The starting design is a 64-residue minibinder that lays its first helix across a mostly helical surface of adenylate kinase from Vulcanisaeta.

Target sequence: MVRLLITGSPGVGKTTVAVELSKVFNAVLVDINDVIKPLLRWDPKLLTNYVIDEGKARELIAKKLSGLQSYIIDTVAINLIDRSLIDWCVVLRLNPTELMRRLLMRNWPRCKVVENVLAEVVGSSLSMAIDLFGRDKVIEVDTTGRDVQDIVKYIVNHVSSGNGVIGVVDWLDLLDTDFLVSLSREMDECQA

Starting design: MSEADRARIYKVLLRVRLIYRHEGPEMKAKIAPYIARLEELVADPDGDPEEALAIRDAVDDLIK

A model of the two together, with the target as the first chain:
């Protein structure tokens, strides 16, 4: 019986990893967006979906998951998942230079790209996972330069041993100062 | 202080500013004095990069 939550910055490869994990664990892959679709609205100013009733969304998700014994969820909206419904939160990390390259290929406005890259730089997804689920339930994975089978094997090993892991990467330490300055300057211009 | 030392202090200041940007109001209030001190250290011809590293560690401890 396994209950995994896969998260990370948009563009990090959550779905690919979640699909492979569902095969390894013989677990149901749950699409949260399908579950809460009636509660989703598009914000054309922020270019993102938002949930009109988070309490109801959490309720619908909990109802869907309570009928399952083994499942894998991939989402950025981890605040909608009750900690009692998961065994592990897997946080996929990706070098922000490569993340930026991927997100620029998506036809996103530049400012949306920069905002998401900066969130990865400061480790927003990791911080949120720790806050919501506790460090003992978090498996942090650096996906940079690794194929999906190596990533999956790493996750399976941590799940099997019952050991979480955090502090795998610190992008603020690893990245060039010039890149960080440029990114920060672009974000300031976006908010002007 | 050397140009290398100033660059070391500035790298810490940039790190702490980026963390600050993504934190909520309560944590922003805790981090703000560290930013102010780092700005002083960058501007001080005798600024101590070891003090900047201590601030880096203190901020990291706050947010973990």
């Amino acid at each position: 019986m396994v209950r995994l939550l896969i998260t990370g910055s948009p563009g990090v490869g959550k779905t690919t990893v979640a699909v492979e994990l569902s095969k390894v664990f013989n677990a149901v892959l749950v699409d949260i967006n399908d579950v809460i679709k009636p509660l989703l609205r598009w914000d054309p100013k922020l270019l993102t979906n938002y949930v009109i009733d988070e309490g109801k969304a959490r309720e619908l998700i909990a109802k869907k998951l309570s009928g399952l014994q083994s499942y894998i969820i991939d989402t950025v909206a981890i605040n909608l998942i009750d900690r009692s419904l998961i065994d592990w939160c897997v946080v996929l990390r990706l070098n922000p230079t490569e993340l930026m390259r991927r997100l620029l290929m998506r036809n996103w406005p530049r400012c949306k790209v920069v905002e998401n890259v900066l969130a990865e730089v400061v480790g927003s997804s990791l911080s949120m996972a720790i806050d919501l689920f506790g460090r003992d339930k978090v498996i942090e994975v650096d996906t940079t330069g690794r194929d999906v089978q190596d990533i999956v094997k790493y996750i399976v090993n941590h799940v099997s041993s019952g050991n979480g892991v955090i502090g795998v990467v610190d992008w603020l330490d690893l990245l060039d100062t010039d890149f960080l300055v440029s990114l920060s300057r672009e974000m300031d211009e976006c908010q002007a | 202080m050397s140009e290398a030392d100033r660059a070391r202090i500035y790298k810490v200041l940039l790190r702490v500013r980026l963390i600050y940007r993504h934190e909520g109001p309560e944590m922003k209030a805790k981090i703000a004095p560290y930013i102010a001190r780092l700005e002083e250290l960058v501007a001080d011809p005798d600024g101590d990069p070891e003090e900047a590293l201590a601030i880096r560690d203190a901020v990291d401890d706050l947010i973990k």

All structures and outcomes here are computed, with each variant ranked by its predicted interface and none by an experiment.

Along the binder's first helix, Tyr10 rests on target Thr177 and Val181, while Leu14, Leu18 and Ile19 cover a hydrophobic patch formed by target Leu172 and Leu180. Binder Lys11 and Arg15 reach the target loop that carries Asp170 and Asp173, as does Arg56 from the third helix. Farther along the first helix, Arg21 meets target Met187, Asp188 and Gln191, and His22 sits against target Leu118, Ala119 and Val122. Each variant is made from the baseline, the best design so far, and compared with it. All changes are to the binder.

His22Glu is predicted to bind more weakly than the starting design. The histidine ring lies on target Leu118, Ala119 and Val122, and with glutamate the binder has no reliable placement. A likely reason is that a carboxylate is costly to pull out of water against these nonpolar side chains.

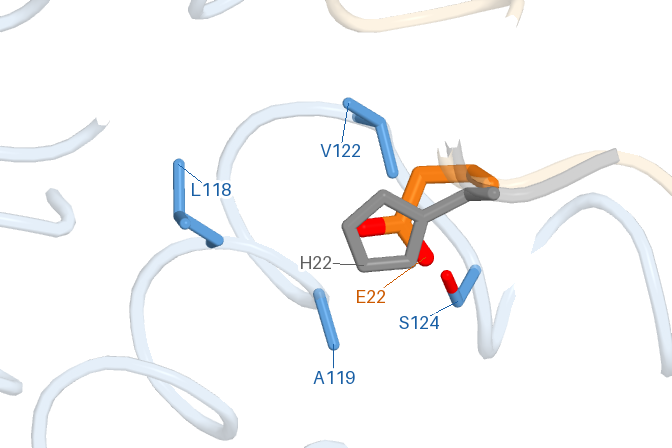
His22Glu is overlaid on the baseline pose, with the old side chain in gray, the new one in orange and target Leu118, Ala119, Val122 and Ser124 in blue. Throughout, dashed lines are the polar contacts of just the one model drawn; a bond that most other predictions lack is treated as absent in the text.

With Leu14Glu, predicted binding weakens. Leu14 sits in the middle of the binding face, against target Leu180, and the variant cannot be positioned with confidence. The change probably both removes a hydrophobic contact and puts a charge where it would be partly buried.

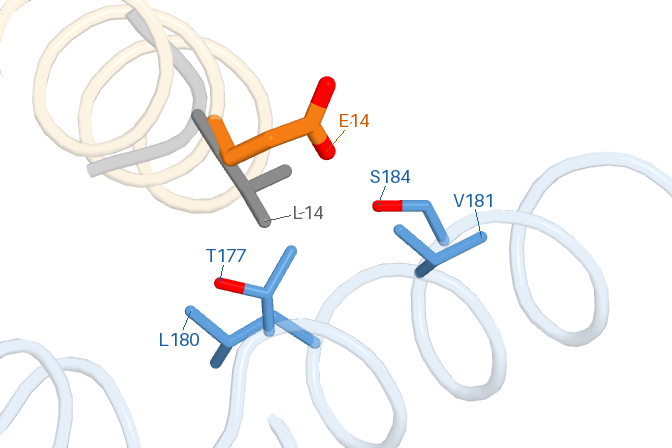
Leu14Glu is shown with target Thr177, Leu180, Val181 and Ser184.

Arg21Pro is predicted to bind about as tightly as the baseline and is not kept. Arginine lies along target Met187, forms a salt bridge with Asp188 and hydrogen-bonds to Gln191, whereas proline makes no lasting contact. Elsewhere, binder Leu18 gains target Ser184 and binder His22 loses target Leu118. The even result suggests that arginine contributes little overall, perhaps because water competes well for its polar partners.

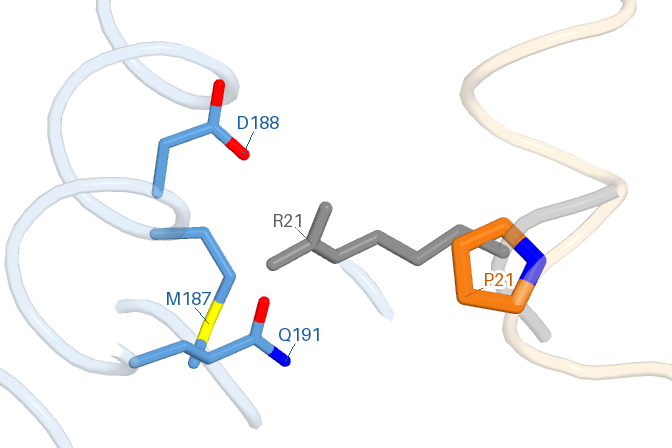
Arg21Pro appears beside target Met187, Asp188 and Gln191.

The Arg15Gln variant is expected to bind more weakly. Arg15 pairs with target Asp170 and leans on Leu172, and no dependable pose emerges once it is replaced. Glutamine can still form hydrogen bonds, but it is shorter and neutral, so charge or reach seems to matter beside this acidic loop.

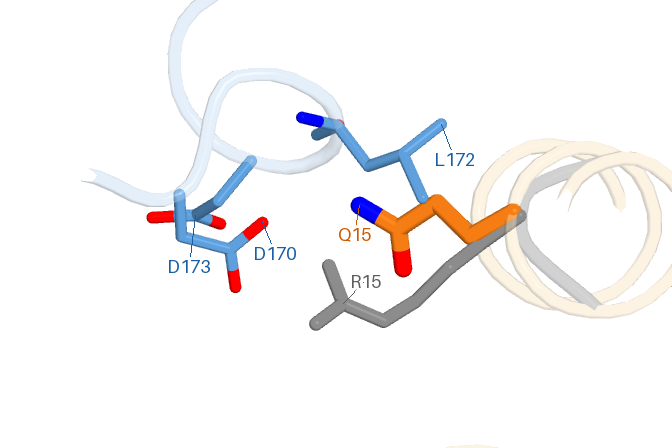
Arg15Gln is superimposed on the baseline pose near target Asp170, Leu172 and Asp173.

His22Leu lowers the predicted affinity. Leucine might seem a natural match for target Leu118, Ala119 and Val122, which the histidine touches, yet the variant's position on the target is uncertain. Since glutamate also loses ground, this site may depend on a flat ring or on histidine's particular polarity more than on hydrophobicity alone.

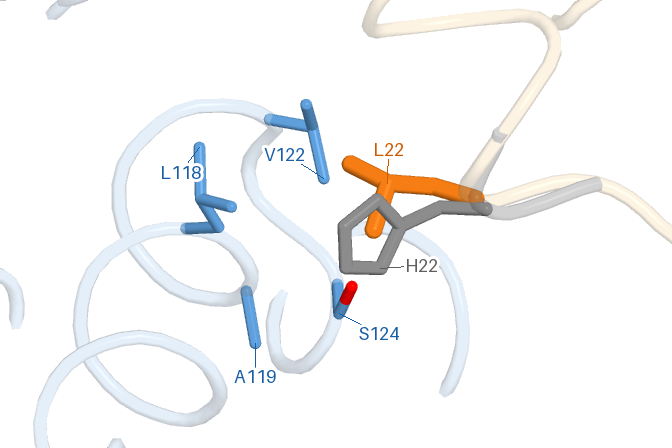
His22Leu is laid onto the baseline pose beside target Leu118, Ala119, Val122 and Ser124.

Arg21Ile is predicted to bind much more tightly and becomes the baseline. Isoleucine gives up the salt bridge to target Asp188, but keeps Met187, adds Leu118 and has a backbone hydrogen bond with Gln191. Its neighbors gain too: binder Leu18 now reaches target Leu118 and Ser184, and binder His22 hydrogen-bonds to target Ser124. A compact nonpolar side chain appears to let this end of the helix settle more snugly than a long charged one does.

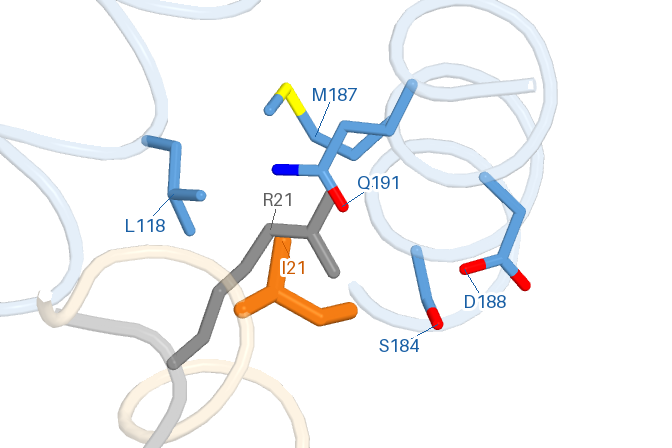
Arg21Ile is drawn among target Leu118, Ser184, Met187, Asp188 and Gln191.

On the Ile21 baseline, Lys11Trp is predicted to bind much more weakly. Lysine donates a hydrogen bond to the backbone of target Asp173, and the tryptophan variant has no trustworthy pose. A broad, rigid indole probably cannot approach the loop as a slender, flexible lysine can, and it also removes a positive charge from an acidic neighborhood.

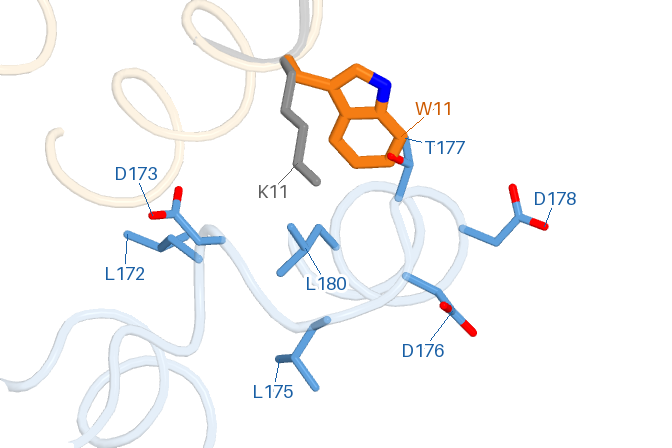
Lys11Trp is overlaid on the baseline pose, with target residues including Leu172, Asp173, Leu175 and Thr177.

Arg15His brings a large drop in predicted binding. In this baseline the arginine forms salt bridges with target Asp170 and Asp173 while lying against Leu172; with histidine, the complex is no longer modelled with confidence. Like glutamine, histidine is shorter and mostly uncharged, which supports the idea that the loop needs a long, positive partner.

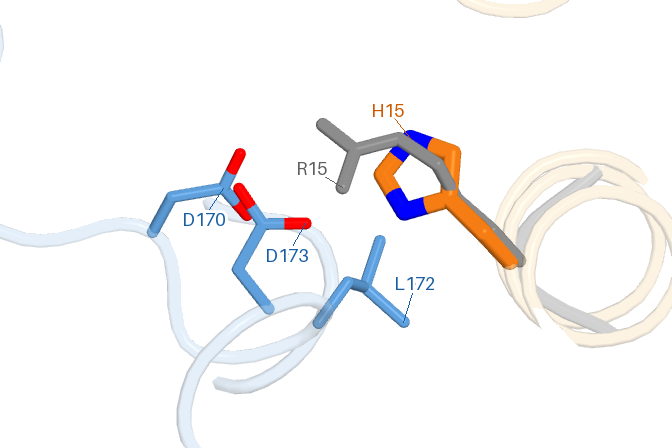
Arg15His is set on the baseline pose next to target Asp170, Leu172 and Asp173.

For Leu18Val, the prediction is much weaker binding. Leu18 lies at the center of the interface, touching target Leu118, Leu172, Leu180 and Ser184, and the valine variant finds no convincing placement. Although still hydrophobic, valine is shorter, branches next to the backbone and is less suited to a helix. It likely cannot span these separate parts of the target.

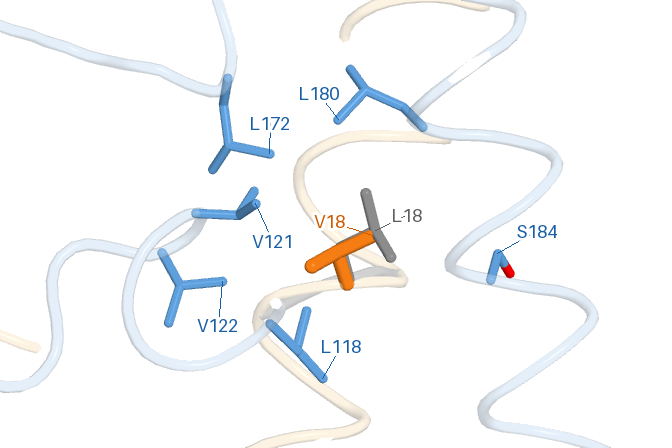
Leu18Val is superimposed on the baseline pose among target Leu118, Val121, Val122, Leu172, Leu180 and Ser184.

Lys11Tyr is expected to bind far more weakly. The change removes the amine that bonds to the backbone of target Asp173, and the resulting pose is too uncertain to assign new contacts. Tyrosine, like tryptophan, can donate a hydrogen bond, so a donor on a stiff, neutral ring does not seem to be enough.

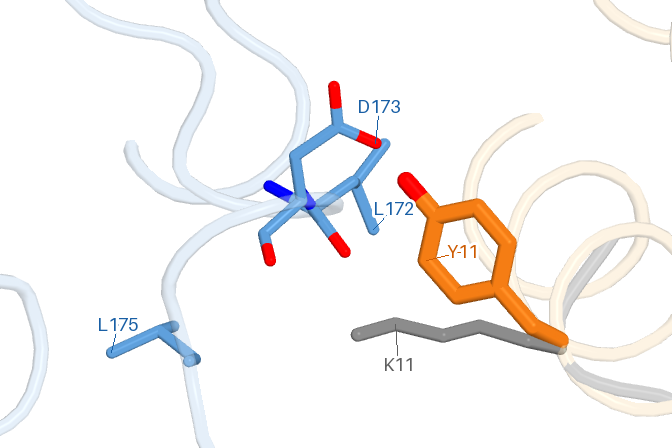
Lys11Tyr is laid onto the baseline pose by target Leu172, Asp173 and Leu175.

Lys11Arg is predicted to bind more tightly and joins Ile21 in the baseline. Where lysine bonds only to the backbone of target Asp173, arginine bonds to the backbones of Leu172, Asp173 and Leu175, as well as to Thr177. It keeps the charge and the flexible stem, and the gain plausibly comes from its guanidinium group, whose spread of donors suits a loop lined with carbonyl oxygens.

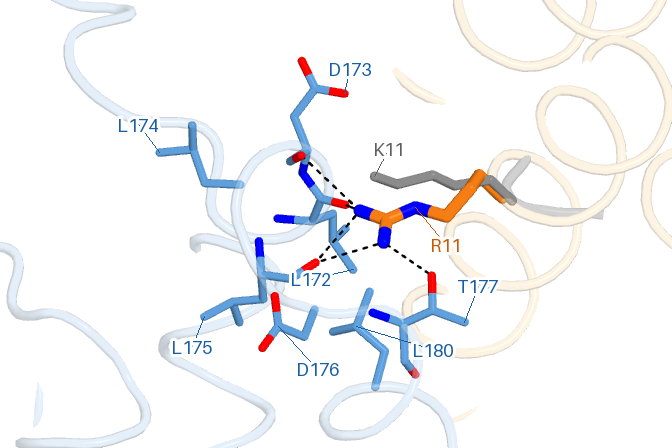
Lys11Arg is shown with the target stretch from Leu172 to Thr177, along with Leu180.

Against this baseline, Ile21Pro weakens predicted binding. Isoleucine here touches target Leu118, Ser184 and Met187 and has the backbone hydrogen bond with Gln191, while proline holds no consistent contact. Binder Leu18 also loses target Leu118 and Leu183, and binder His22 loses its bond to target Ser124. Proline is thus neutral in place of arginine but costly in place of isoleucine, presumably because there is now useful packing to lose.

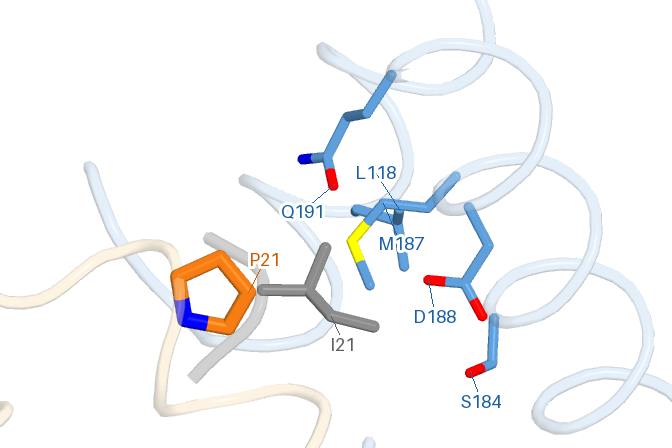
Ile21Pro appears with target Leu118, Ser184, Met187, Asp188 and Gln191.

With Arg11Val, the design is predicted to bind much more weakly. A valine side chain can make none of arginine's hydrogen bonds to the target loop and Thr177, and the binder is left without a reliable pose. Because a small residue fares poorly here as the aromatics do, bulk alone is unlikely to explain the losses; all of them lack a flexible, positively charged donor.

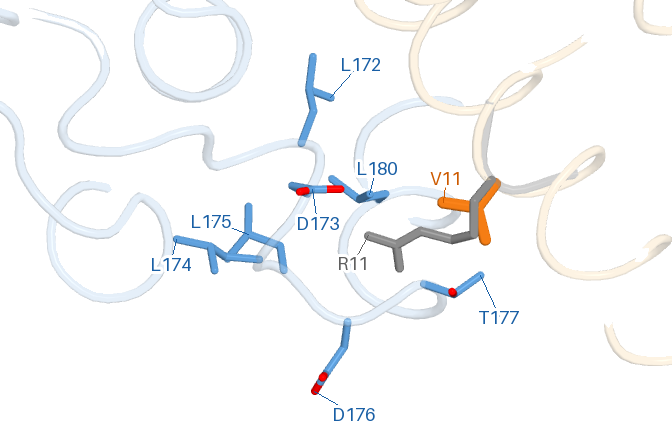
Arg11Val is overlaid on the baseline pose beside target Leu172 through Thr177 and Leu180.

Ile21Met tightens predicted binding and is carried forward with Arg11. Methionine retains target Ser184 and Met187 and the backbone hydrogen bond with Gln191, but no longer touches Leu118. The contacts alone do not explain the gain. Methionine's flexibility, or its greater preference for helices, may contribute.

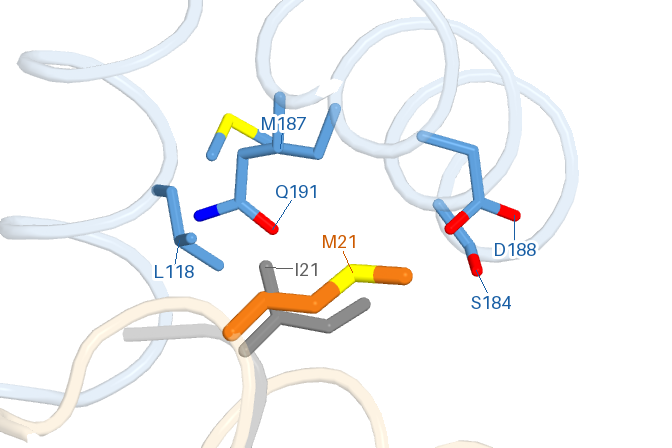
Ile21Met is drawn with target Leu118, Ser184, Met187, Asp188 and Gln191.

Tyr10Leu is predicted to bind far more weakly than the Arg11/Met21 baseline. Tyrosine rests on target Val181 at one end of the interface, and the leucine variant cannot be placed with any certainty. So modest a contact hardly accounts for so large a loss, though the broad ring may cover this edge in a way leucine cannot.

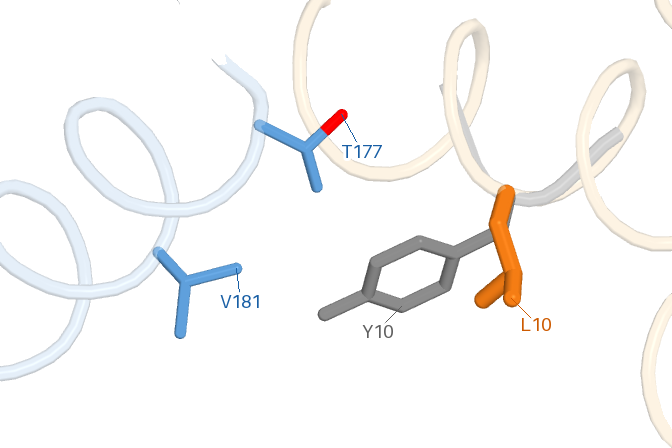
Tyr10Leu is set on the baseline pose near target Thr177 and Val181.

His22Phe gives weaker predicted binding. Phenylalanine keeps the contacts with target Leu118, Ala119 and Val122, but neither touches Ser124 nor hydrogen-bonds to it. Binder Leu18 also loses target Leu118 and Leu183, and binder Met21 loses target Ser184. A ring seems sufficient to occupy the site, while histidine's smaller size and polar nitrogens may help seat the surrounding helix.

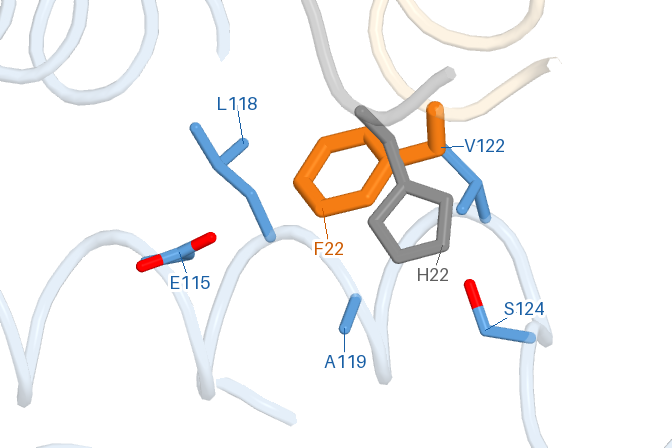
His22Phe is shown beside target Glu115, Leu118, Ala119, Val122 and Ser124.

The highest-ranked design of the series carries Lys11Arg/Arg21Met. It is predicted to bind much more tightly than the starting design, and its interface is modelled with confidence.

Final design: MSEADRARIYRVLLRVRLIYMHEGPEMKAKIAPYIARLEELVADPDGDPEEALAIRDAVDDLIK

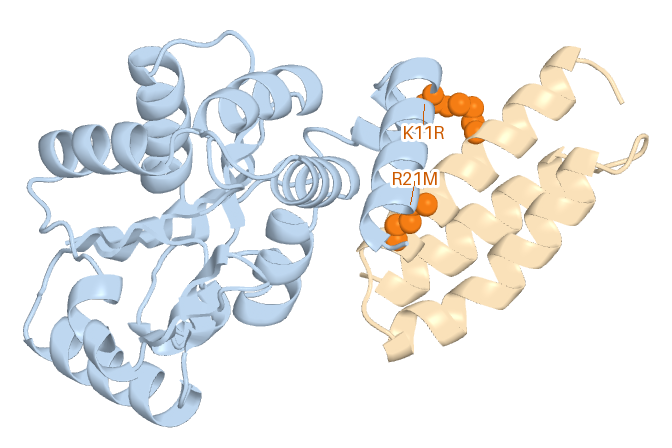
The whole final complex has the target in pale blue, the binder in pale orange and the side chains changed by Lys11Arg/Arg21Met as orange spheres.

For this target, the predictions favor a helix with a hydrophobic center and specific polar contacts on either side. Binder Leu14, Leu18 and Ile19 form that center, together covering target Leu118, Leu172, Leu180, Val181, Leu183 and Ser184. Beside the acidic loop, long positive side chains do best: Arg11 for the target backbone and Thr177, and Arg15 for target Asp170 and Asp173. Binder position 21 favors a nonpolar side chain against target Ser184 and Met187, with methionine ahead of isoleucine and both ahead of arginine, despite its salt bridge. Rings are preferred at the ends of the binding face, with Tyr10 on target Val181, and His22 on target Leu118, Ala119 and Val122, where it also hydrogen-bonds to Ser124.

The predictions argue against glutamate at binder positions 14 and 22, aromatic or small nonpolar residues at 11, shorter neutral residues at 15 and proline at 21. They also disfavor swaps that look mild but give up reach, shape or a hydrogen bond: valine at 18, leucine at 10, and leucine or phenylalanine at 22.